# A nanobody against a Herbaspirillum Cro/CI family regulator

Target, a Cro/CI family transcription regulator or one domain of it: MSSHSKHRMLDENIAQGGTPIHSEQGMSPCRASLGQRLKSVRLQLGISQRQFAIALGTAPNHIYQIERGRSMPGAKLLRGMRERFGIDINWLLSGDADYVATTLLERELEKLARQFRHANRSARAMLLKTASFTASASL

Starting nanobody: EVKLVESGGGLVQPGGSLRLSCAASGSSVRLVDMGWYRQTPGKQRDLVADINTEGLTYYGDSVKGRFTISRDNTKNTVYLQMNSLKPEDTAVYYCYGETESNIKYWGQGTQVTVSS

Backbone model:
Amino acid sequence: MSSHSKHRMLDENIAQGGTPIHSEQGMSPCRASLGQRLKSVRLQLGISQRQFAIALGTAPNHIYQIERGRSMPGAKLLRGMRERFGIDINWLLSGDADYVATTLLERELEKLARQFRHANRSARAMLLKTASFTASASL
Amino acid sequence: EVKLVESGGGLVQPGGSLRLSCAASGSSVRLVDMGWYRQTPGKQRDLVADINTEGLTYYGDSVKGRFTISRDNTKNTVYLQMNSLKPEDTAVYYCYGETESNIKYWGQGTQVTVSS
Repeated sequence: MSSHSKHRMLDENIAQGGTPIHSEQGMSPCRASLGQRLKSVRLQLGISQRQFAIALGTAPNHIYQIERGRSMPGAKLLRGMRERFGIDINWLLSGDADYVATTLLERELEKLARQFRHANRSARAMLLKTASFTASASL
Repeated sequence: EVKLVESGGGLVQPGGSLRLSCAASGSSVRLVDMGWYRQTPGKQRDLVADINTEGLTYYGDSVKGRFTISRDNTKNTVYLQMNSLKPEDTAVYYCYGETESNIKYWGQGTQVTVSS
């Protein structure tokens, strides 16, 4: 039950006569919108939207609009959320609890692929044998 | 159970004003966001305005500068002052309220008609 234009997702949950969300639920935190995730973190921090805005150097209504899904935080605001409050920005943007681990793995794979592409044939064979051995030994 | 009751709709000439009220009854449920949507036949409900318990507000682009939302937290009542009304503002206006856990409640709607 996803994806729509211009705030449609919020409006479709309430105002649309189409597919009702009931559902439920499901309710995984990773499927919550960015605004709902930010609200949850702010409430866990125990601060008001005004206090949060002051700490981030932005207007309280800007925080309200983000939490209601009517605006997206810019890069400066996201950096402030990370630096001032330790908010996991990758999780905030994606909702996927495994996003950071996947990204780190992808970085490691990209680095390995770059090194493999620059290796000669003998070195590539060695890398493949080493990977096979270490993967088997981990089991 | 929460019940939302709207009042103040009616017929008004272009350029006129109306004030809508919506009272929430059922004191066991705290509504953190309250506001107004409007709907014309055959179309989706559009957000007009909302307000939270801290007094922070949001207005749809077509009403900004003309409409003012306010609330009385002690009465669980939200108000919409509508000024400089246009024929395009003609719609059924629905009060809504939302709990901290995002459960939404709707009123029955009140008709606003702007016509010369």

The site was largely helical and rich in arginine. The binder's second complementarity-determining region (CDR2) lay across target Gln49, Pro60 and Tyr64, while binder Asp33, Asp50 and Glu98 formed salt bridges with target Arg68. Residues are numbered sequentially along each chain, without an antibody numbering scheme.

None of these nanobodies was made or assayed, so every structure and outcome is a computed prediction. Each variant carried substitutions in the binder and was compared with the running best, initially the starting sequence.

## CDR2 along target Tyr64

Variant 1 changed aspartate 50 to isoleucine and threonine 57 to arginine. It scored below the starting design, and no reliable complex emerged. Asp50 had hydrogen-bonded to target Tyr64 and paired with target Arg68 and Arg70, while the Thr57 backbone had bonded to target Asn61. Removing an acid and adding a base probably suited this positive surface poorly.

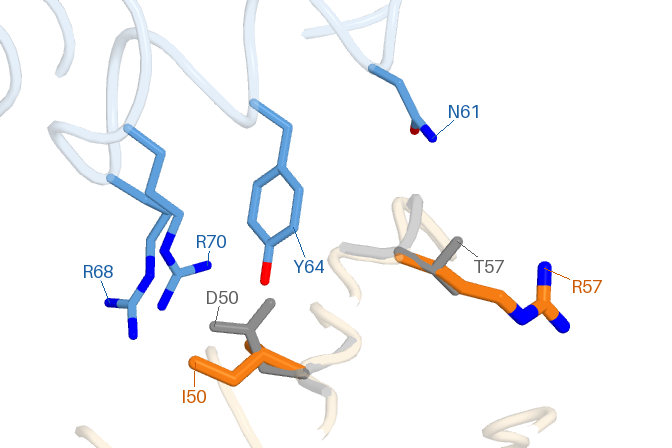
Aspartate 50 to isoleucine and threonine 57 to arginine, laid onto the earlier pose near target Asn61, Tyr64, Arg68 and Arg70, with old side chains gray, new ones orange and target residues blue. Each close-up shows one of several predicted models, with close polar atoms joined by dashes; a bond that most other predictions lack is treated as absent in the text.

Variant 2 changed aspartate 50 to glutamate and leucine 56 to isoleucine. The modelled interaction became much stronger, and this became the running best. Glu50 gave up the hydrogen bond to target Tyr64 but kept both salt bridges and added packing against target Arg68. Ile56 retained the contacts with target Gln49, Pro60 and Tyr64 and also reached Asn61. As the binder shifted, its Tyr37 bonded to target Arg70. A longer acid and a differently branched hydrophobe may both have helped.

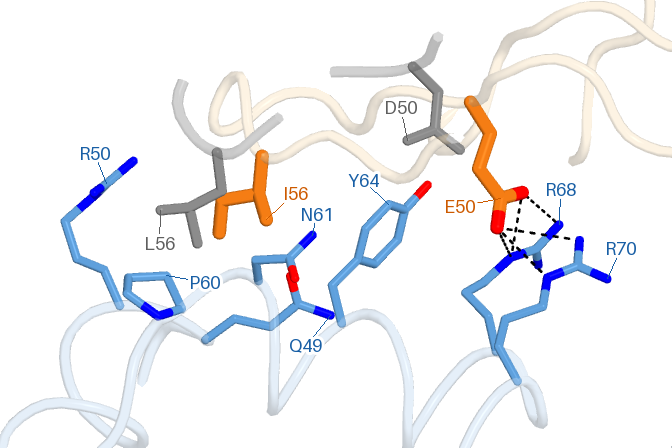
Aspartate 50 to glutamate and leucine 56 to isoleucine, with target Gln49, Pro60, Asn61, Tyr64, Arg68 and Arg70.

Variant 3, tyrosine 58 to leucine, was superior by the score and was carried forward. Both side chains lay against target Tyr64 and Gln65, but leucine touched target Arg68 in place of Arg70. Binder Asp33 came to rest on target Tyr64, while Glu50 lost its packing against Arg68. The smaller side chain may have let the binder settle more comfortably along the helix.

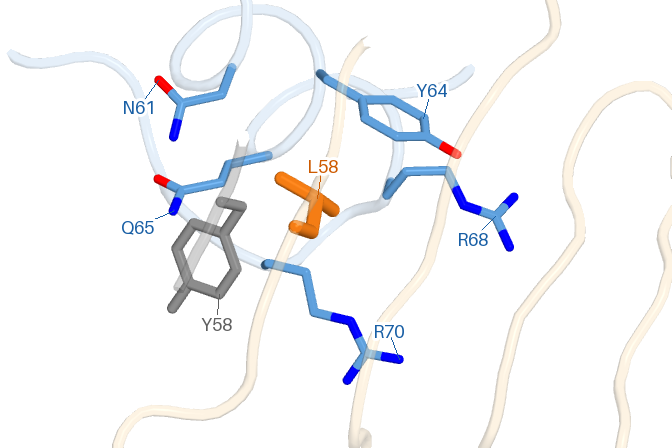
Tyrosine 58 to leucine, with target Tyr64, Gln65, Arg68 and Arg70.

Variant 4, asparagine 52 to serine, ranked lower than the running best. Serine preserved the hydrogen bond to target Gln49 and the packing on Tyr64, and binder residues 51 and 52 gained backbone hydrogen bonds to that tyrosine. These contacts did not explain the decline.

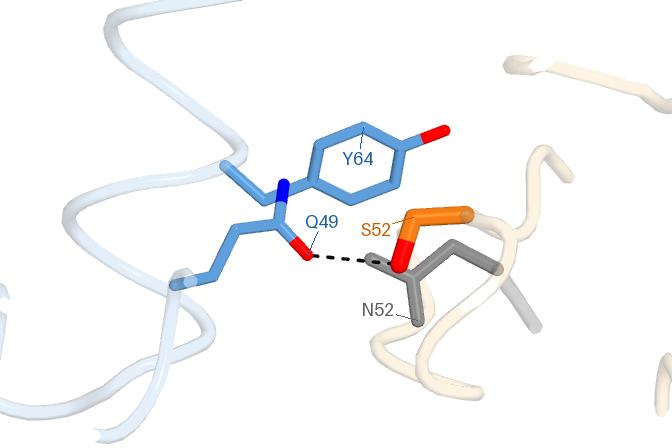
Asparagine 52 to serine, with target Gln49 and Tyr64.

Variant 5 combined glutamate 50 to aspartate with threonine 57 to proline. It scored far below the running best and had no dependable binding position. Glu50 had paired with target Arg68, whereas Thr57 had only grazed the target. The shorter acid may have fallen out of reach, and proline could have distorted the backbone.

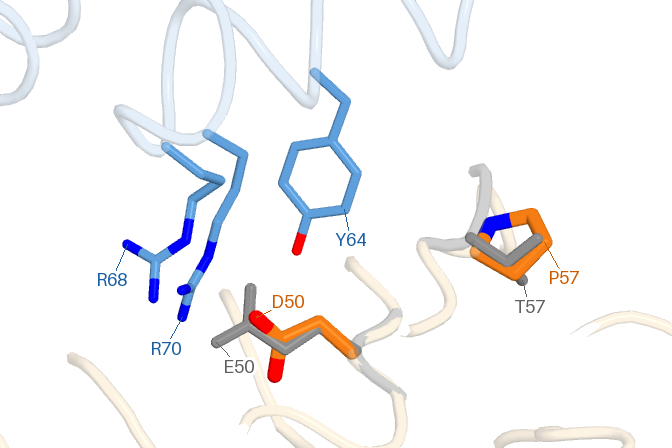
Glutamate 50 to aspartate and threonine 57 to proline, laid onto the earlier pose near target Tyr64, Arg68 and Arg70.

In variant 6, the changes were glutamate 50 to tryptophan and isoleucine 56 to threonine. The result was greatly inferior by the score, with the binder's placement uncertain. Tryptophan could not replace the salt bridge to target Arg68, and threonine offered less nonpolar surface to target Pro60 and Tyr64. Either loss could have been responsible.

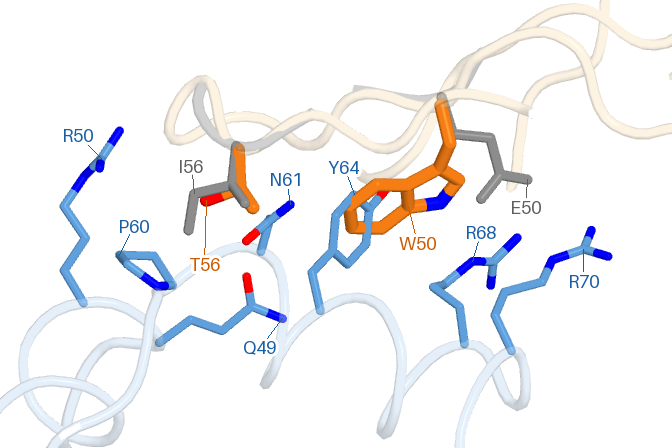
Glutamate 50 to tryptophan and isoleucine 56 to threonine, laid onto the earlier pose near target Pro60, Tyr64 and Arg68.

Variant 7 changed isoleucine 56 to aspartate and returned leucine 58 to tyrosine. It ranked far lower, without a trustworthy pose. Tyr58 had been accommodated earlier, so the likelier cause was the charge placed where Ile56 had covered target Pro60 and Tyr64.

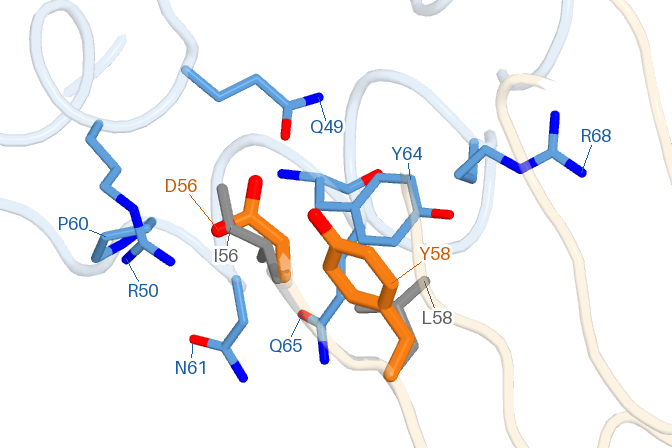
Isoleucine 56 to aspartate and leucine 58 to tyrosine, laid onto the earlier pose near target Pro60, Tyr64, Gln65 and Arg68.

## The patch around target Gln49, and CDR3

Variant 8, glutamate 54 to threonine, made the modelled interaction much weaker and left the pose in doubt. Glu54 had rested on target Ser48 and Gln49 and hydrogen-bonded to the Gln49 backbone. Exposed backbone amides at the start of a helix are good partners for a carboxylate, and short, neutral threonine probably could not fill that role.

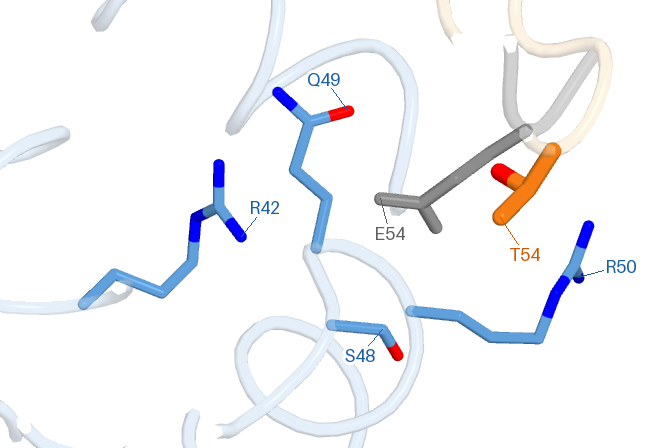
Glutamate 54 to threonine, with target Arg42, Ser48, Gln49 and Arg50.

Variant 9 made three substitutions: asparagine 52 to serine, tyrosine 96 to leucine and glutamate 98 to aspartate. It scored above the running best and replaced it. Ser52 made the same contacts as in variant 4. In CDR3, Leu96 lost the tyrosine's hydrogen bond to target Arg68, but Asp98 paired with both Arg68 and Lys39 of the target, where glutamate had engaged only Arg68. In the shifted pose, binder Glu54 gained a salt bridge to target Arg50, and the binder's Thr99 backbone bonded to target Lys39. Since Ser52 alone had ranked lower, the gain presumably depended on one or both CDR3 changes.

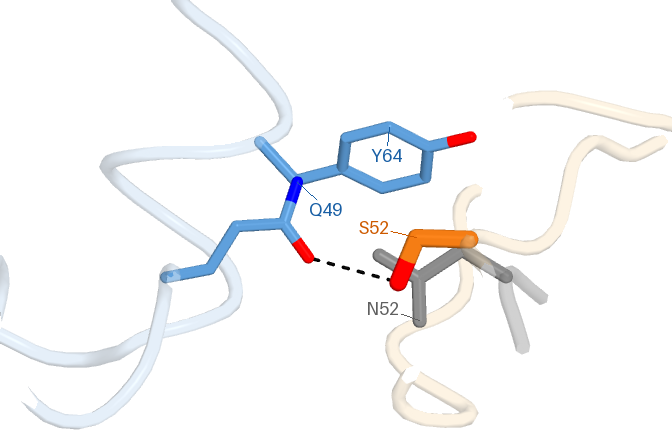
Asparagine 52 to serine, with target Gln49 and Tyr64.

Variant 10, serine 52 to glutamate, was far inferior by the score and yielded no convincing complex. Ser52 had fitted against target Gln49 and Tyr64. A longer, charged side chain probably crowded this spot, even on a generally positive target.

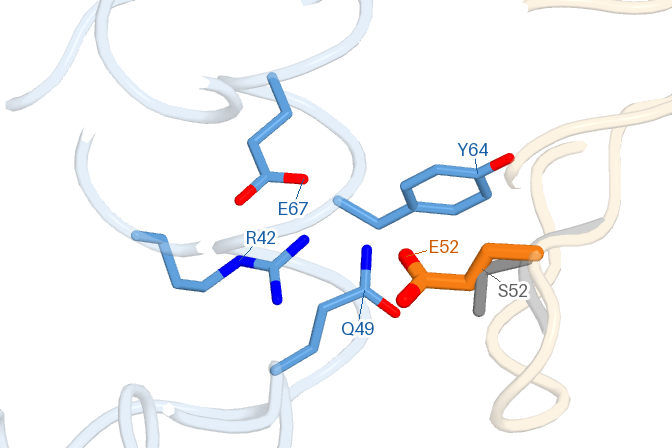
Serine 52 to glutamate, laid onto the earlier pose near target Arg42, Gln49, Tyr64 and Glu67.

## The polar contacts of CDR2 and CDR3

Variant 11 changed glutamate 50 to tyrosine, glutamate 54 to serine and asparagine 102 to glutamine. It ranked much lower, and its docking was uncertain. The two acids had paired with target Arg68 and Arg50, respectively, and Asn102 had hydrogen-bonded to target Lys39, Ser40 and the Gln36 backbone. Losing both charges was a plausible cause, although the effects could not be separated.

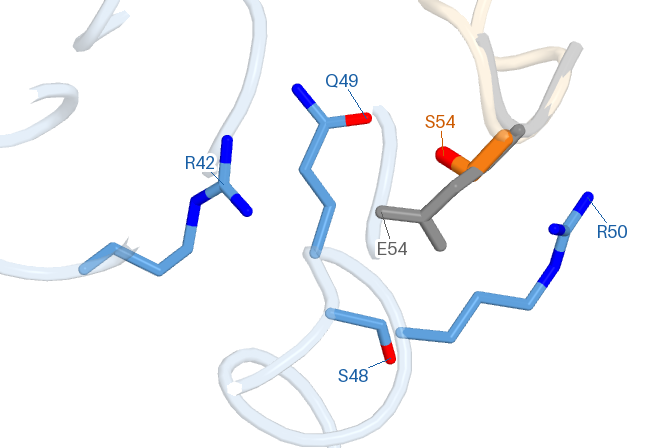
Glutamate 54 to serine, laid onto the earlier pose near target Arg42, Ser48, Gln49 and Arg50.

Variant 12 made only the reversion of glutamate 50 to aspartate. The modelled interaction weakened sharply, and no reliable pose remained. Glu50 had lain on target Tyr64 while pairing with Arg68. Because the charge was unchanged, the extra methylene group appeared to matter. Aspartate had made such contacts in the starting design, so the need for length probably depended on the altered pose and neighbours.

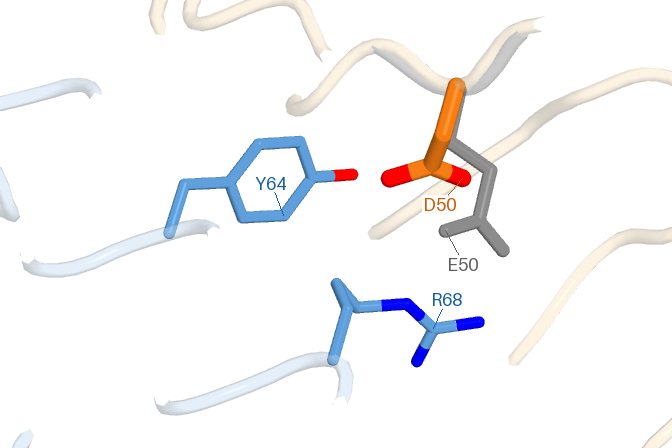
Glutamate 50 to aspartate, laid onto the earlier pose near target Tyr64 and Arg68.

Variant 13 paired serine 52 to threonine with threonine 99 to lysine. It scored well below the running best, with no clear binding mode. The added methyl group may have crowded target Tyr64. Alternatively, Lys99 may have been repelled by target Lys39, to which the Thr99 backbone had bonded.

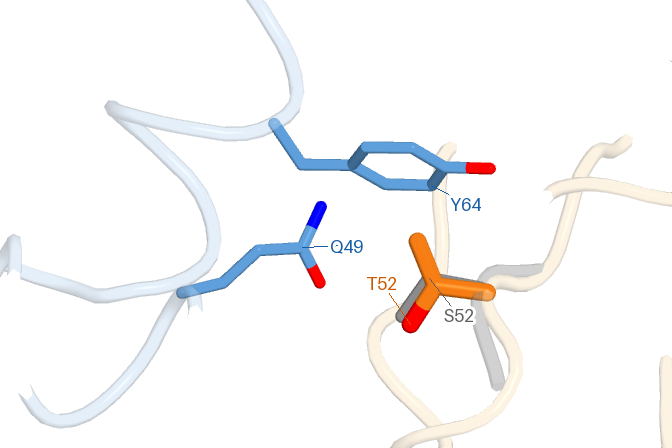
Serine 52 to threonine, laid onto the earlier pose near target Gln49 and Tyr64.

Variant 14 changed glutamate 50 to aspartate, glutamate 54 to asparagine and asparagine 102 to tryptophan. It was much inferior by the score and could not be placed with confidence. Asn54 lacked the charge to pair with target Arg50, and bulky Trp102 replaced a compact partner of target Gln36, Lys39 and Ser40. Asp50 alone had caused a large decline, however, so little could be concluded about the other two.

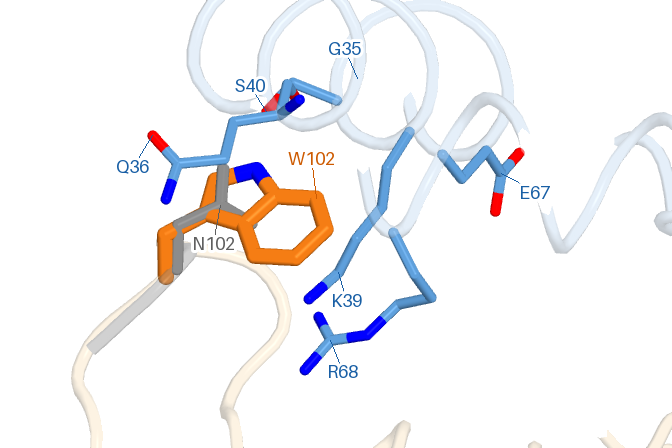
Asparagine 102 to tryptophan, laid onto the earlier pose near target Gln36, Lys39 and Ser40.

## Side chains around target Tyr64 and Arg68

Variant 15 changed isoleucine 56 to valine, leucine 58 to isoleucine and leucine 96 to proline. It ranked far lower. Val56 no longer reached target Arg50, Ile58 kept the same partners as leucine, and Pro96 lost a marginal contact with target Arg68. The binder shifted, breaking the salt bridges from its Glu54 to target Arg50 and its Asp98 to target Lys39. Altered packing or a proline-strained backbone may thus have disturbed charge pairs elsewhere.

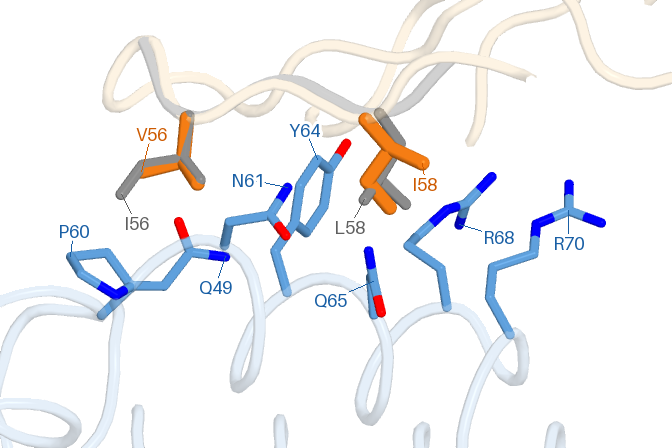
Isoleucine 56 to valine and leucine 58 to isoleucine, with target Gln49, Pro60, Tyr64, Gln65 and Arg68.

Variant 16 changed glutamate 50 to aspartate, threonine 57 to asparagine and aspartate 98 to threonine. It scored far below the running best, and its pose was unreliable. Thr98 could not form the salt bridges to target Lys39 and Arg68, whereas asparagine could in principle have kept the backbone bond to target Asn61. Asp50 again obscured the separate effects.

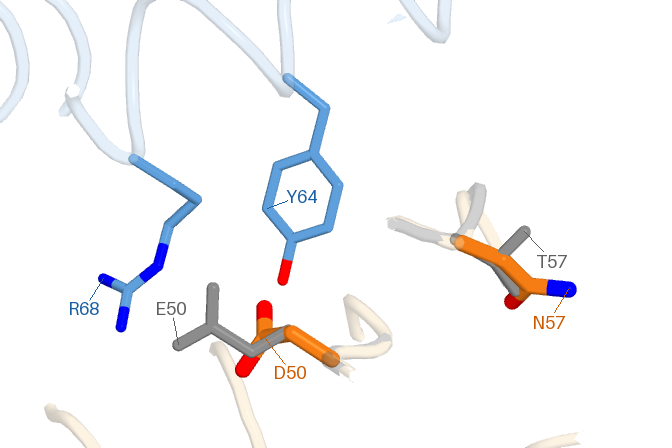
Glutamate 50 to aspartate and threonine 57 to asparagine, laid onto the earlier pose near target Tyr64 and Arg68.

## What the target wants from a binder

Variant 9 was the best overall, ranking far higher than the start with a confidently predicted interface. It carried Glu50, Ser52, Ile56, Leu58, Leu96 and Asp98.

Final nanobody: EVKLVESGGGLVQPGGSLRLSCAASGSSVRLVDMGWYRQTPGKQRDLVAEISTEGITLYGDSVKGRFTISRDNTKNTVYLQMNSLKPEDTAVYYCLGDTESNIKYWGQGTQVTVSS

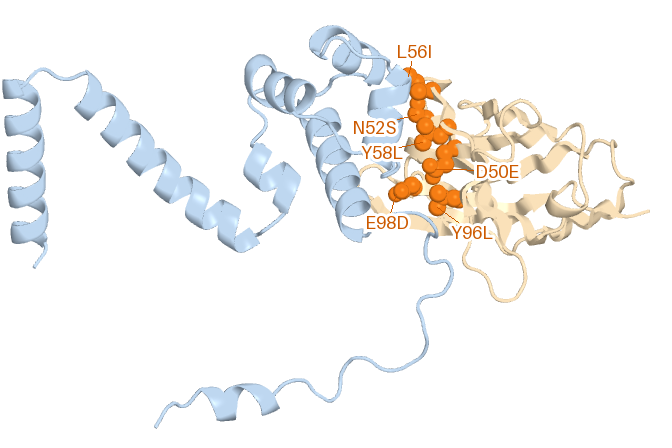
The final complex, with the target pale blue, the binder pale orange and side chains that differ from the start as orange spheres.

The predictions favored aliphatic packing around target Tyr64, flanked by precisely placed acids. Binder Ile56 covered target Pro60 and Tyr64, and leucine outranked tyrosine at position 58. The clearest preferences were for glutamate at binder position 50, facing target Arg68, and at position 54, against target Gln49 and Arg50. Binder Asp33 and Asp98 paired with target Lys39 and Arg68, and Asn102 supplied nearby hydrogen bonds, though none of these three was tested alone. Position 52 suited a compact polar residue, with serine favored only alongside the CDR3 changes.

In this pose, the predictions argued against shortening Glu50, replacing Glu54 with a short neutral residue, or putting glutamate at position 52. Polar residues at position 56, added positive charges and prolines also appeared only in lower-ranking variants, but always with other substitutions, so the case against them was less certain.